The target is an SMI1/KNR4 family protein from Flavobacterium.

Target sequence: MEKIKELIKLLLADFELENEEEIIENLKLAKENPEEYLKENDAEWLQEFAPEDALQFAITNEIFDFIIIGDKIDEIHELIVDEFEGDFPEYPYELKLNTTDYLQWVSKQIDENYPELELIEFGDSFGDSIQLMLVLKEDVARIKELCAEFIIRCNTTDEILKM

Starting minibinder sequence: SRRLTQDELMEAYALWMGRLMAPRWARRRGLDPEEDEGELFPSDEDSEDGNSRRFYYYPQGRLFTLTVRRR

All structures and binding effects described here are computed, not measured.

## Design 1: T65S

T65S improves predicted binding over the starting design and is kept. In the binder's third strand, Thr65 grazes the target's Asp71, Lys72 and Glu75, while serine brushes only the first two. Binder Arg69 now rests against target Gly127, so the smaller side chain may help the strand settle.

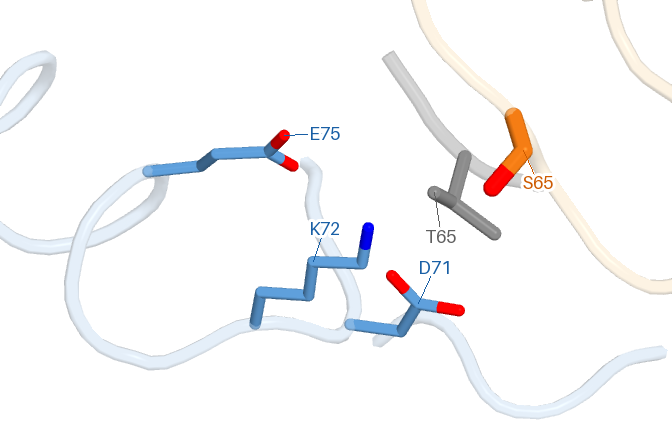
T65S, with the old side chain gray, the new one orange, and target Asp71, Lys72 and Glu75 blue. Dashes in these pictures mark polar contacts in a single prediction; the text follows the consensus of the predictions, so the two can differ.

## Design 2: L9K+R24E+R71K

Predicted binding is reduced by L9K+R24E+R71K. In the binder's first helix, Lys9 loses leucine's contact with target Trp45. Glu24 gives up arginine's hydrogen bonds to the target backbone and brings a negative charge near target Asp82. These changes probably outweigh a new salt bridge from binder Lys71 to target Glu52.

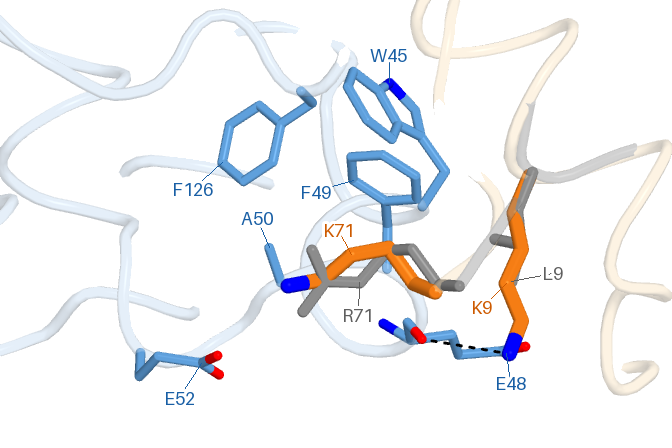
R71K and L9K beside target Trp45, Glu48, Phe49 and Glu52.

## Design 3: T67Y+R69E

With T67Y+R69E, both in the third strand, predicted binding is greatly reduced. Binder Arg69 pairs with target Asp124 and bonds to the backbone of Phe126 and Gly127, whereas Glu69 makes no lasting contact here. Binder Tyr67 still touches target Asp128. The strand seems to lose part of its grip, though neither mutation can be blamed alone.

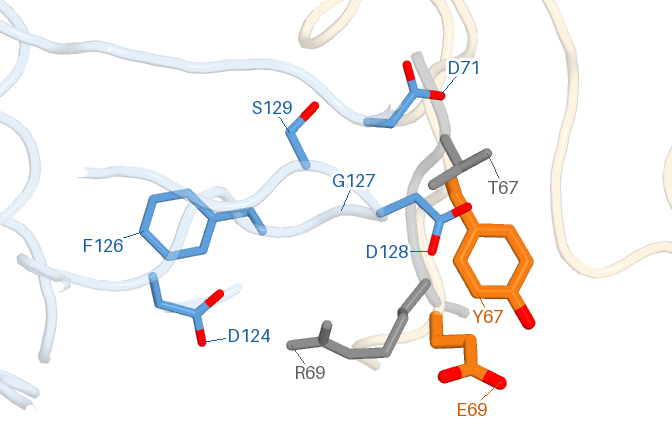
T67Y+R69E with target Asp124, Phe126, Gly127 and Asp128.

## Design 4: L20H

L20H sharply reduces predicted binding. The binder's Leu20 lies against target Asn61 and Phe64, but histidine holds neither, and its helix neighbor Trp16 loses target Thr60. A polar ring may be hard to accommodate among these particular neighbors.

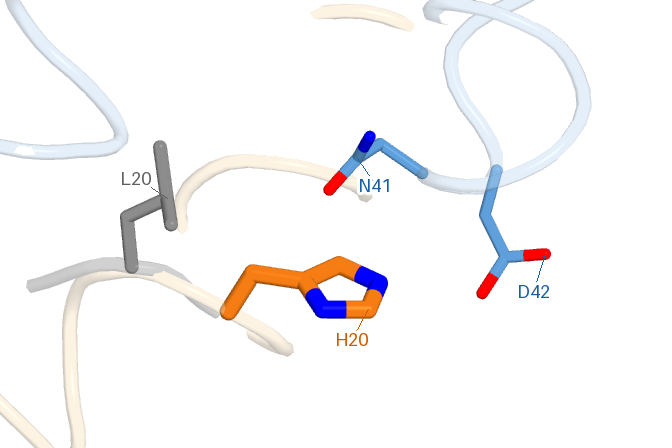
L20H, with the old binder overlaid on the new pose, and target Asn41 and Asp42.

## Design 5: V68F

Predicted binding is much reduced with V68F. The strand's valine sits against target Phe49, while phenylalanine only skims Phe126 and Gly127. Binder Tyr13 also loses target Phe49 and Phe57, suggesting that the added bulk disturbs this aromatic cluster.

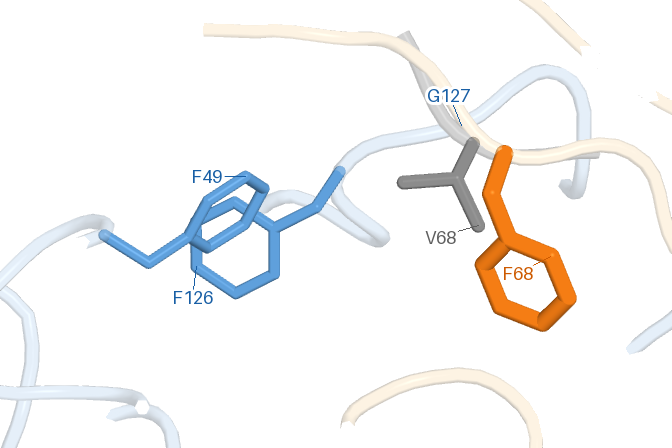
V68F near target Phe49, Phe126 and Gly127.

## Design 6: M17L+P23M+R29E

The helix mutations M17L+P23M+R29E improve predicted binding and join T65S in the best design so far. Binder Leu17 keeps methionine's contact with target Phe64 but not Ile69, and neither Met23 nor Glu29 steadily touches the target. Binder Arg27 and Arg28 both gain bonds to target Asp65. Removing a proline may regularize the helix and reposition these arginines, but that mutation is not tested separately.

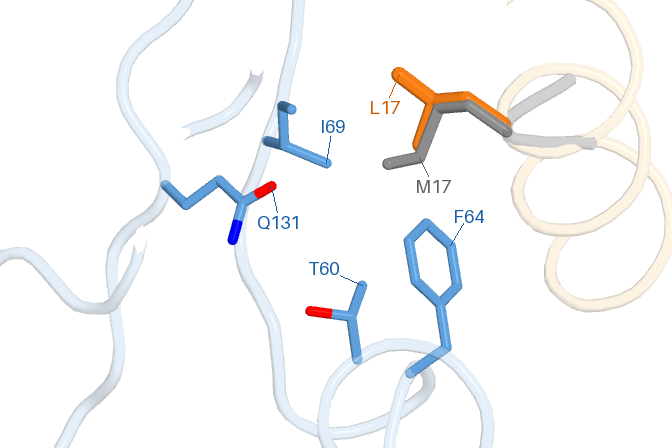
M17L with target Thr60, Phe64, Ile69 and Gln131.

## Design 7: A12E+V68L

A12E+V68L brings a large reduction in predicted binding. Binder Glu12 still meets target Trp45, though it puts a charge where a small nonpolar group sat. Leu68, like phenylalanine before it, loses target Phe49, hinting that this strand position has little room beyond valine.

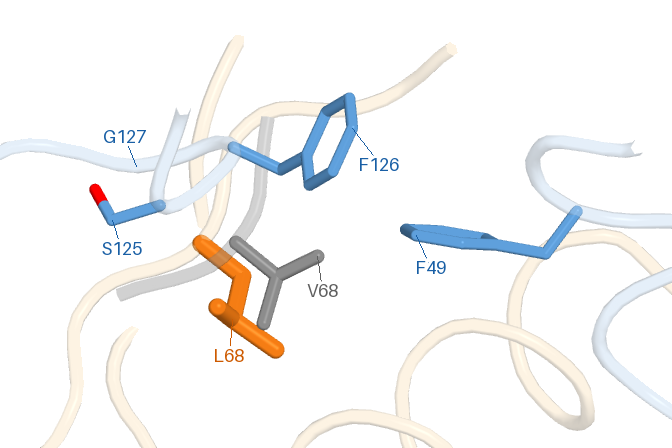
V68L alongside target Phe49, Ser125, Phe126 and Gly127.

## Design 8: L20Y+R24Y+T67F

For L20Y+R24Y+T67F, predicted binding is strongly reduced. Aromatic rings replace binder Leu20 and Arg24, which both lie on target Phe64, and Thr67, which bonds to target Asp128. Crowding is plausible, but the binder cannot be placed reliably, so its new contacts are unknown.

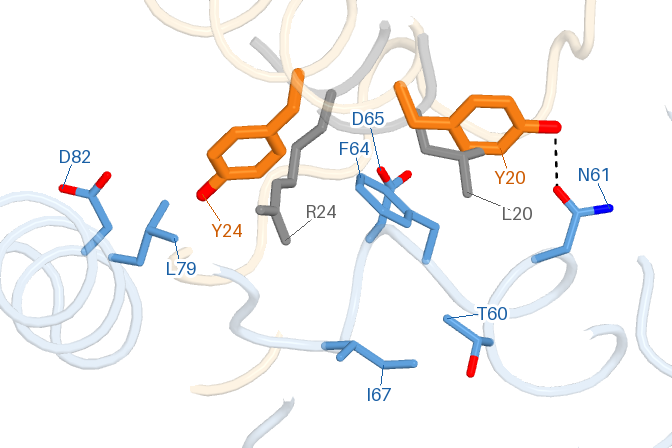
R24Y and L20Y with target Asn61, Phe64, Asp65 and Leu79.

## Design 9: L9F+T67R+R71T

L9F+T67R+R71T reduces predicted binding. Binder Phe9 trades target Glu48 for Phe126, and binder Arg67 forms a salt bridge with target Asp128. At the binder's tail, however, Thr71 loses arginine's hold on target Phe49 and Phe126, and binder Tyr13 also leaves Phe49. The losses around that ring may outweigh the gains.

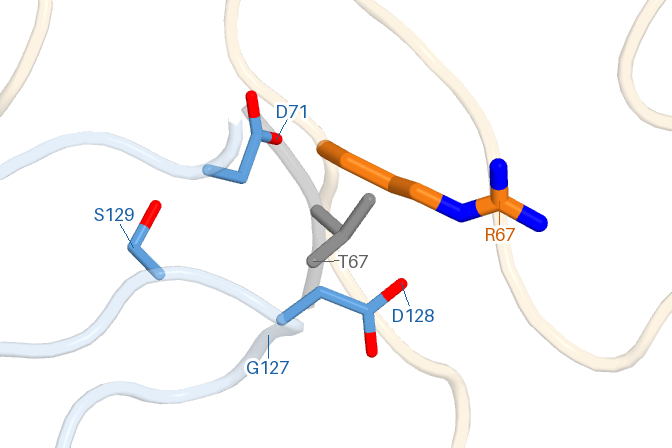
T67R near target Asp71, Gly127, Asp128 and Ser129.

## Design 10: W16Q+T67Q

Predicted binding is greatly reduced by W16Q+T67Q. Binder Trp16 spans the target's Trp45, Phe57, Thr60 and Asn61, while glutamine reaches only the first two. Since binder Gln67 still bonds to target Asp128, losing the broad ring is a likely cause, though both mutations could contribute.

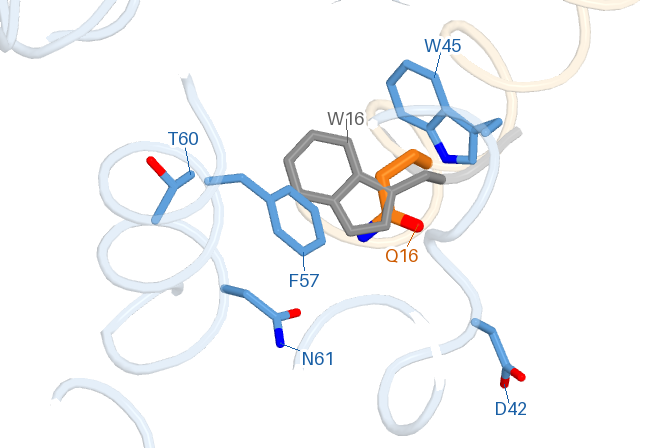
W16Q facing target Trp45, Phe57, Thr60 and Asn61.

## Design 11: R69E

R69E leaves predicted binding essentially unchanged and is not kept. A salt bridge to target Asp124 becomes a meeting of like charges, yet the backbone hydrogen bond with target Phe126 survives. Backbone pairing may therefore matter more than charge here. The drop in design 3 probably involved T67Y, although the binder has changed since then.

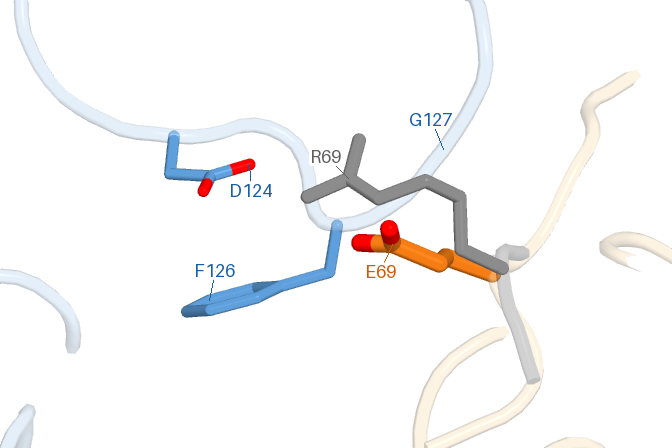
R69E beside target Asp124, Phe126 and Gly127.

## Design 12: E39R

With E39R, predicted binding stays about the same, and the best design so far stands. Neither residue at this position in the binder's first strand engages the target, which may be why reversing the charge matters little.

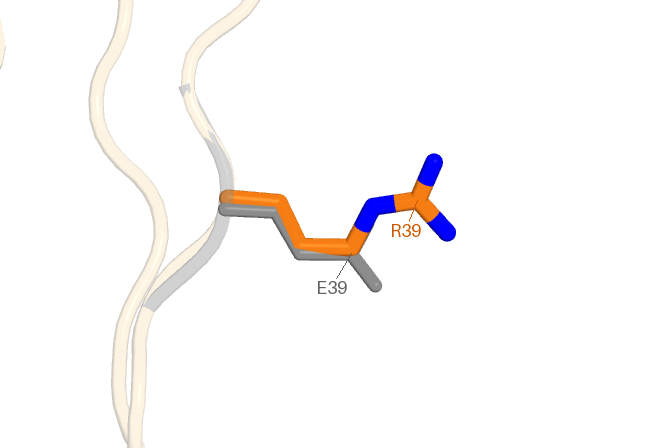
E39R, with no target residue close enough to draw.

## Design 13: R24L+S52A+R71K

R24L+S52A+R71K gives reduced predicted binding. Binder Leu24 still touches target Phe64, but cannot supply arginine's hydrogen bonds to the backbone of Phe64 and Ile67. Binder Ala52 drops a hydrogen bond to target Asp128, and Lys71 drops one to target Phe49. Any of these polar losses could contribute.

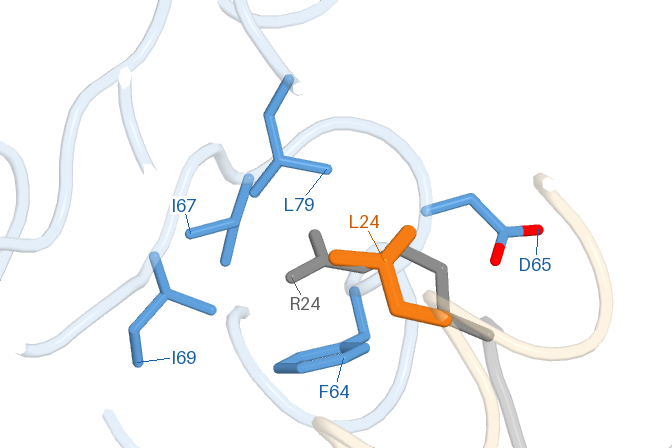
R24L with target Phe64, Asp65, Ile67 and Leu79.

## Design 14: W16F+L20H

Predicted binding is roughly unchanged after W16F+L20H, and the pair is not carried forward. Binder Phe16 covers the same target residues as tryptophan. His20 now touches target Phe64 and hydrogen-bonds to Asn61, unlike in design 4. The smaller ring one turn away may make room for it, though the helix mutations adopted in between could also matter.

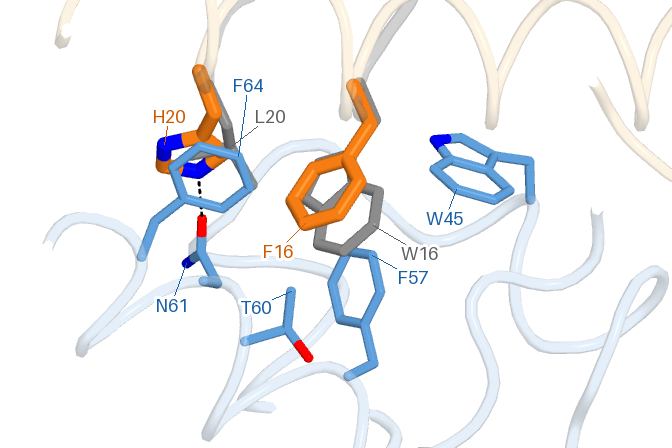
W16F+L20H opposite target Trp45, Phe57, Asn61 and Phe64.

## Design 15: R3E+L9Q+Y13R

R3E+L9Q+Y13R reduces predicted binding steeply, and no reliable arrangement of the complex emerges. Binder Arg3 only grazes the target, but Leu9 and Tyr13 both cover target Trp45 and Phe49. Making both strongly polar probably removes a hydrophobic anchor.

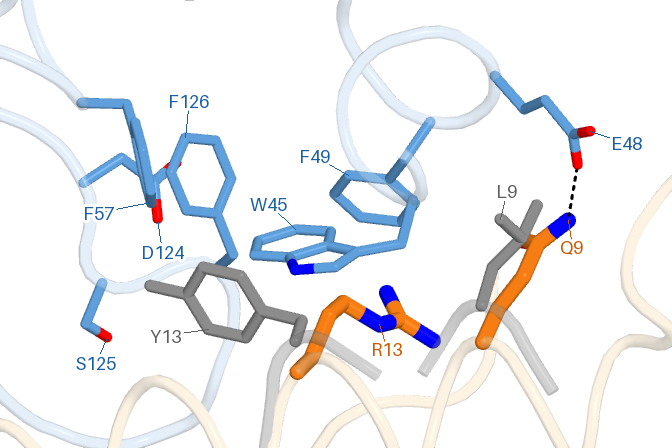
Y13R and L9Q with target Trp45, Phe49, Phe57 and Phe126.

## Design 16: M10W+W16F+R69W

With M10W+W16F+R69W, predicted binding is heavily reduced. Binder position 10 remains at the fringe of target Phe49, and Phe16 this time misses target Thr60 and Asn61. Binder Trp69 keeps the backbone pairing but loses the bonds to target Asp124 and Gly127. Binder Leu17 and Met21 also leave target Phe64, so the combination may unseat the helix.

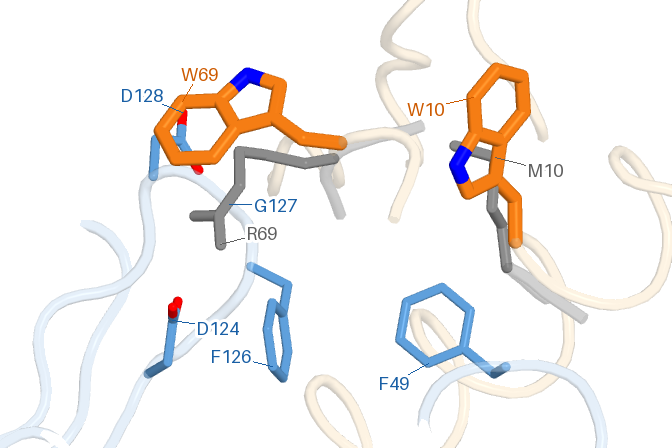
R69W and M10W near target Phe49, Asp124 and Phe126.

## Design 17: N51D

N51D makes no appreciable difference to predicted binding and is left out. This binder loop position has no stable target contact as either asparagine or aspartate, consistent with its tolerance of the added charge.

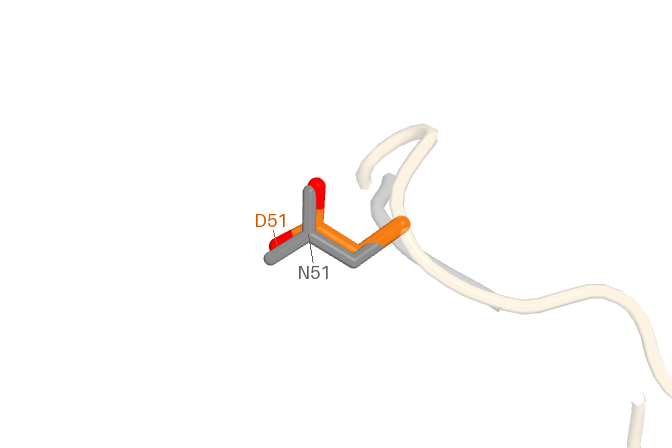
N51D, with no target residue near enough to show.

## Design 18: E34D+P59Y

Predicted binding is improved by E34D+P59Y, and both mutations are kept. Binder position 34 lies in a loop and 59 in the second strand. Neither holds the target before or after, so contacts do not explain the gain. Tyrosine generally suits a strand better than proline and might steady the fold.

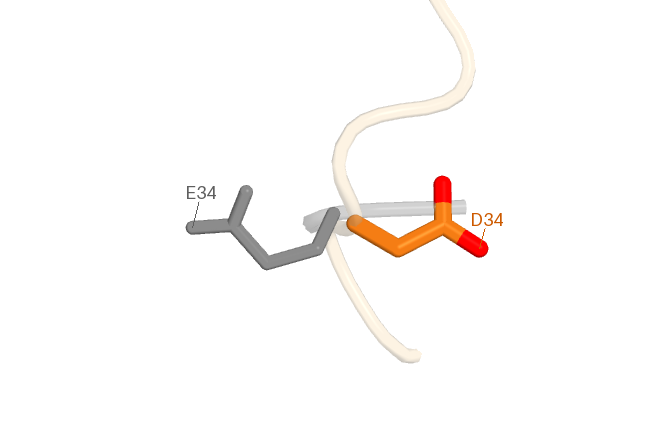
E34D, with no target residue within drawing range.

## What this target wants

The best design overall is design 18, carrying M17L+P23M+R29E+E34D+P59Y+T65S. Its predicted binding is greatly improved over the start, and its interface is modelled with confidence.

Final sequence: SRRLTQDELMEAYALWLGRLMAMRWARREGLDPDEDEGELFPSDEDSEDGNSRRFYYYYQGRLFSLTVRRR

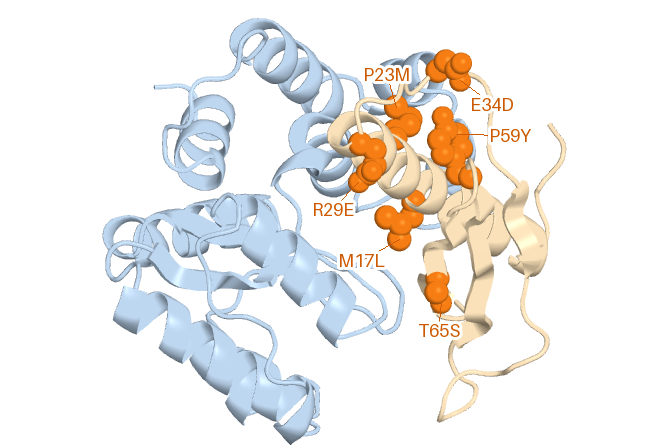
The final complex, with the target pale blue, the binder pale orange and side chains that differ from the start as orange spheres.

The predictions favor a helix with a hydrophobic face. Binder Leu9, Ala12, Tyr13 and an aromatic ring at 16 cover the target patch formed by Trp45, Phe49, Phe57 and Phe126, while binder Leu17, Leu20 and Met21 surround target Phe64. Farther along, arginines are favored: binder Arg24 bonds to the target backbone, and Arg27 and Arg28 between them pair with target Asp65, Asp82 and Glu83.

In the binder's third strand, the predictions favor compact side chains: Ser65 at target Asp71, Thr67 at target Asp128 and Val68 at target Phe49. Binder position 69 pairs with the backbone of target Phe126 and can tolerate charge reversal, and binder Arg71 bonds to target Phe49.

They disfavor extra bulk at binder position 68, as well as combinations that put charged or amide side chains at 9, 12, 13 or 16, enlarge Thr67, or replace Arg24 or Arg71. Histidine at 20 depends on its surroundings. Away from the interface, replacing prolines within a helix or strand accompanies predicted gains, though always alongside other mutations.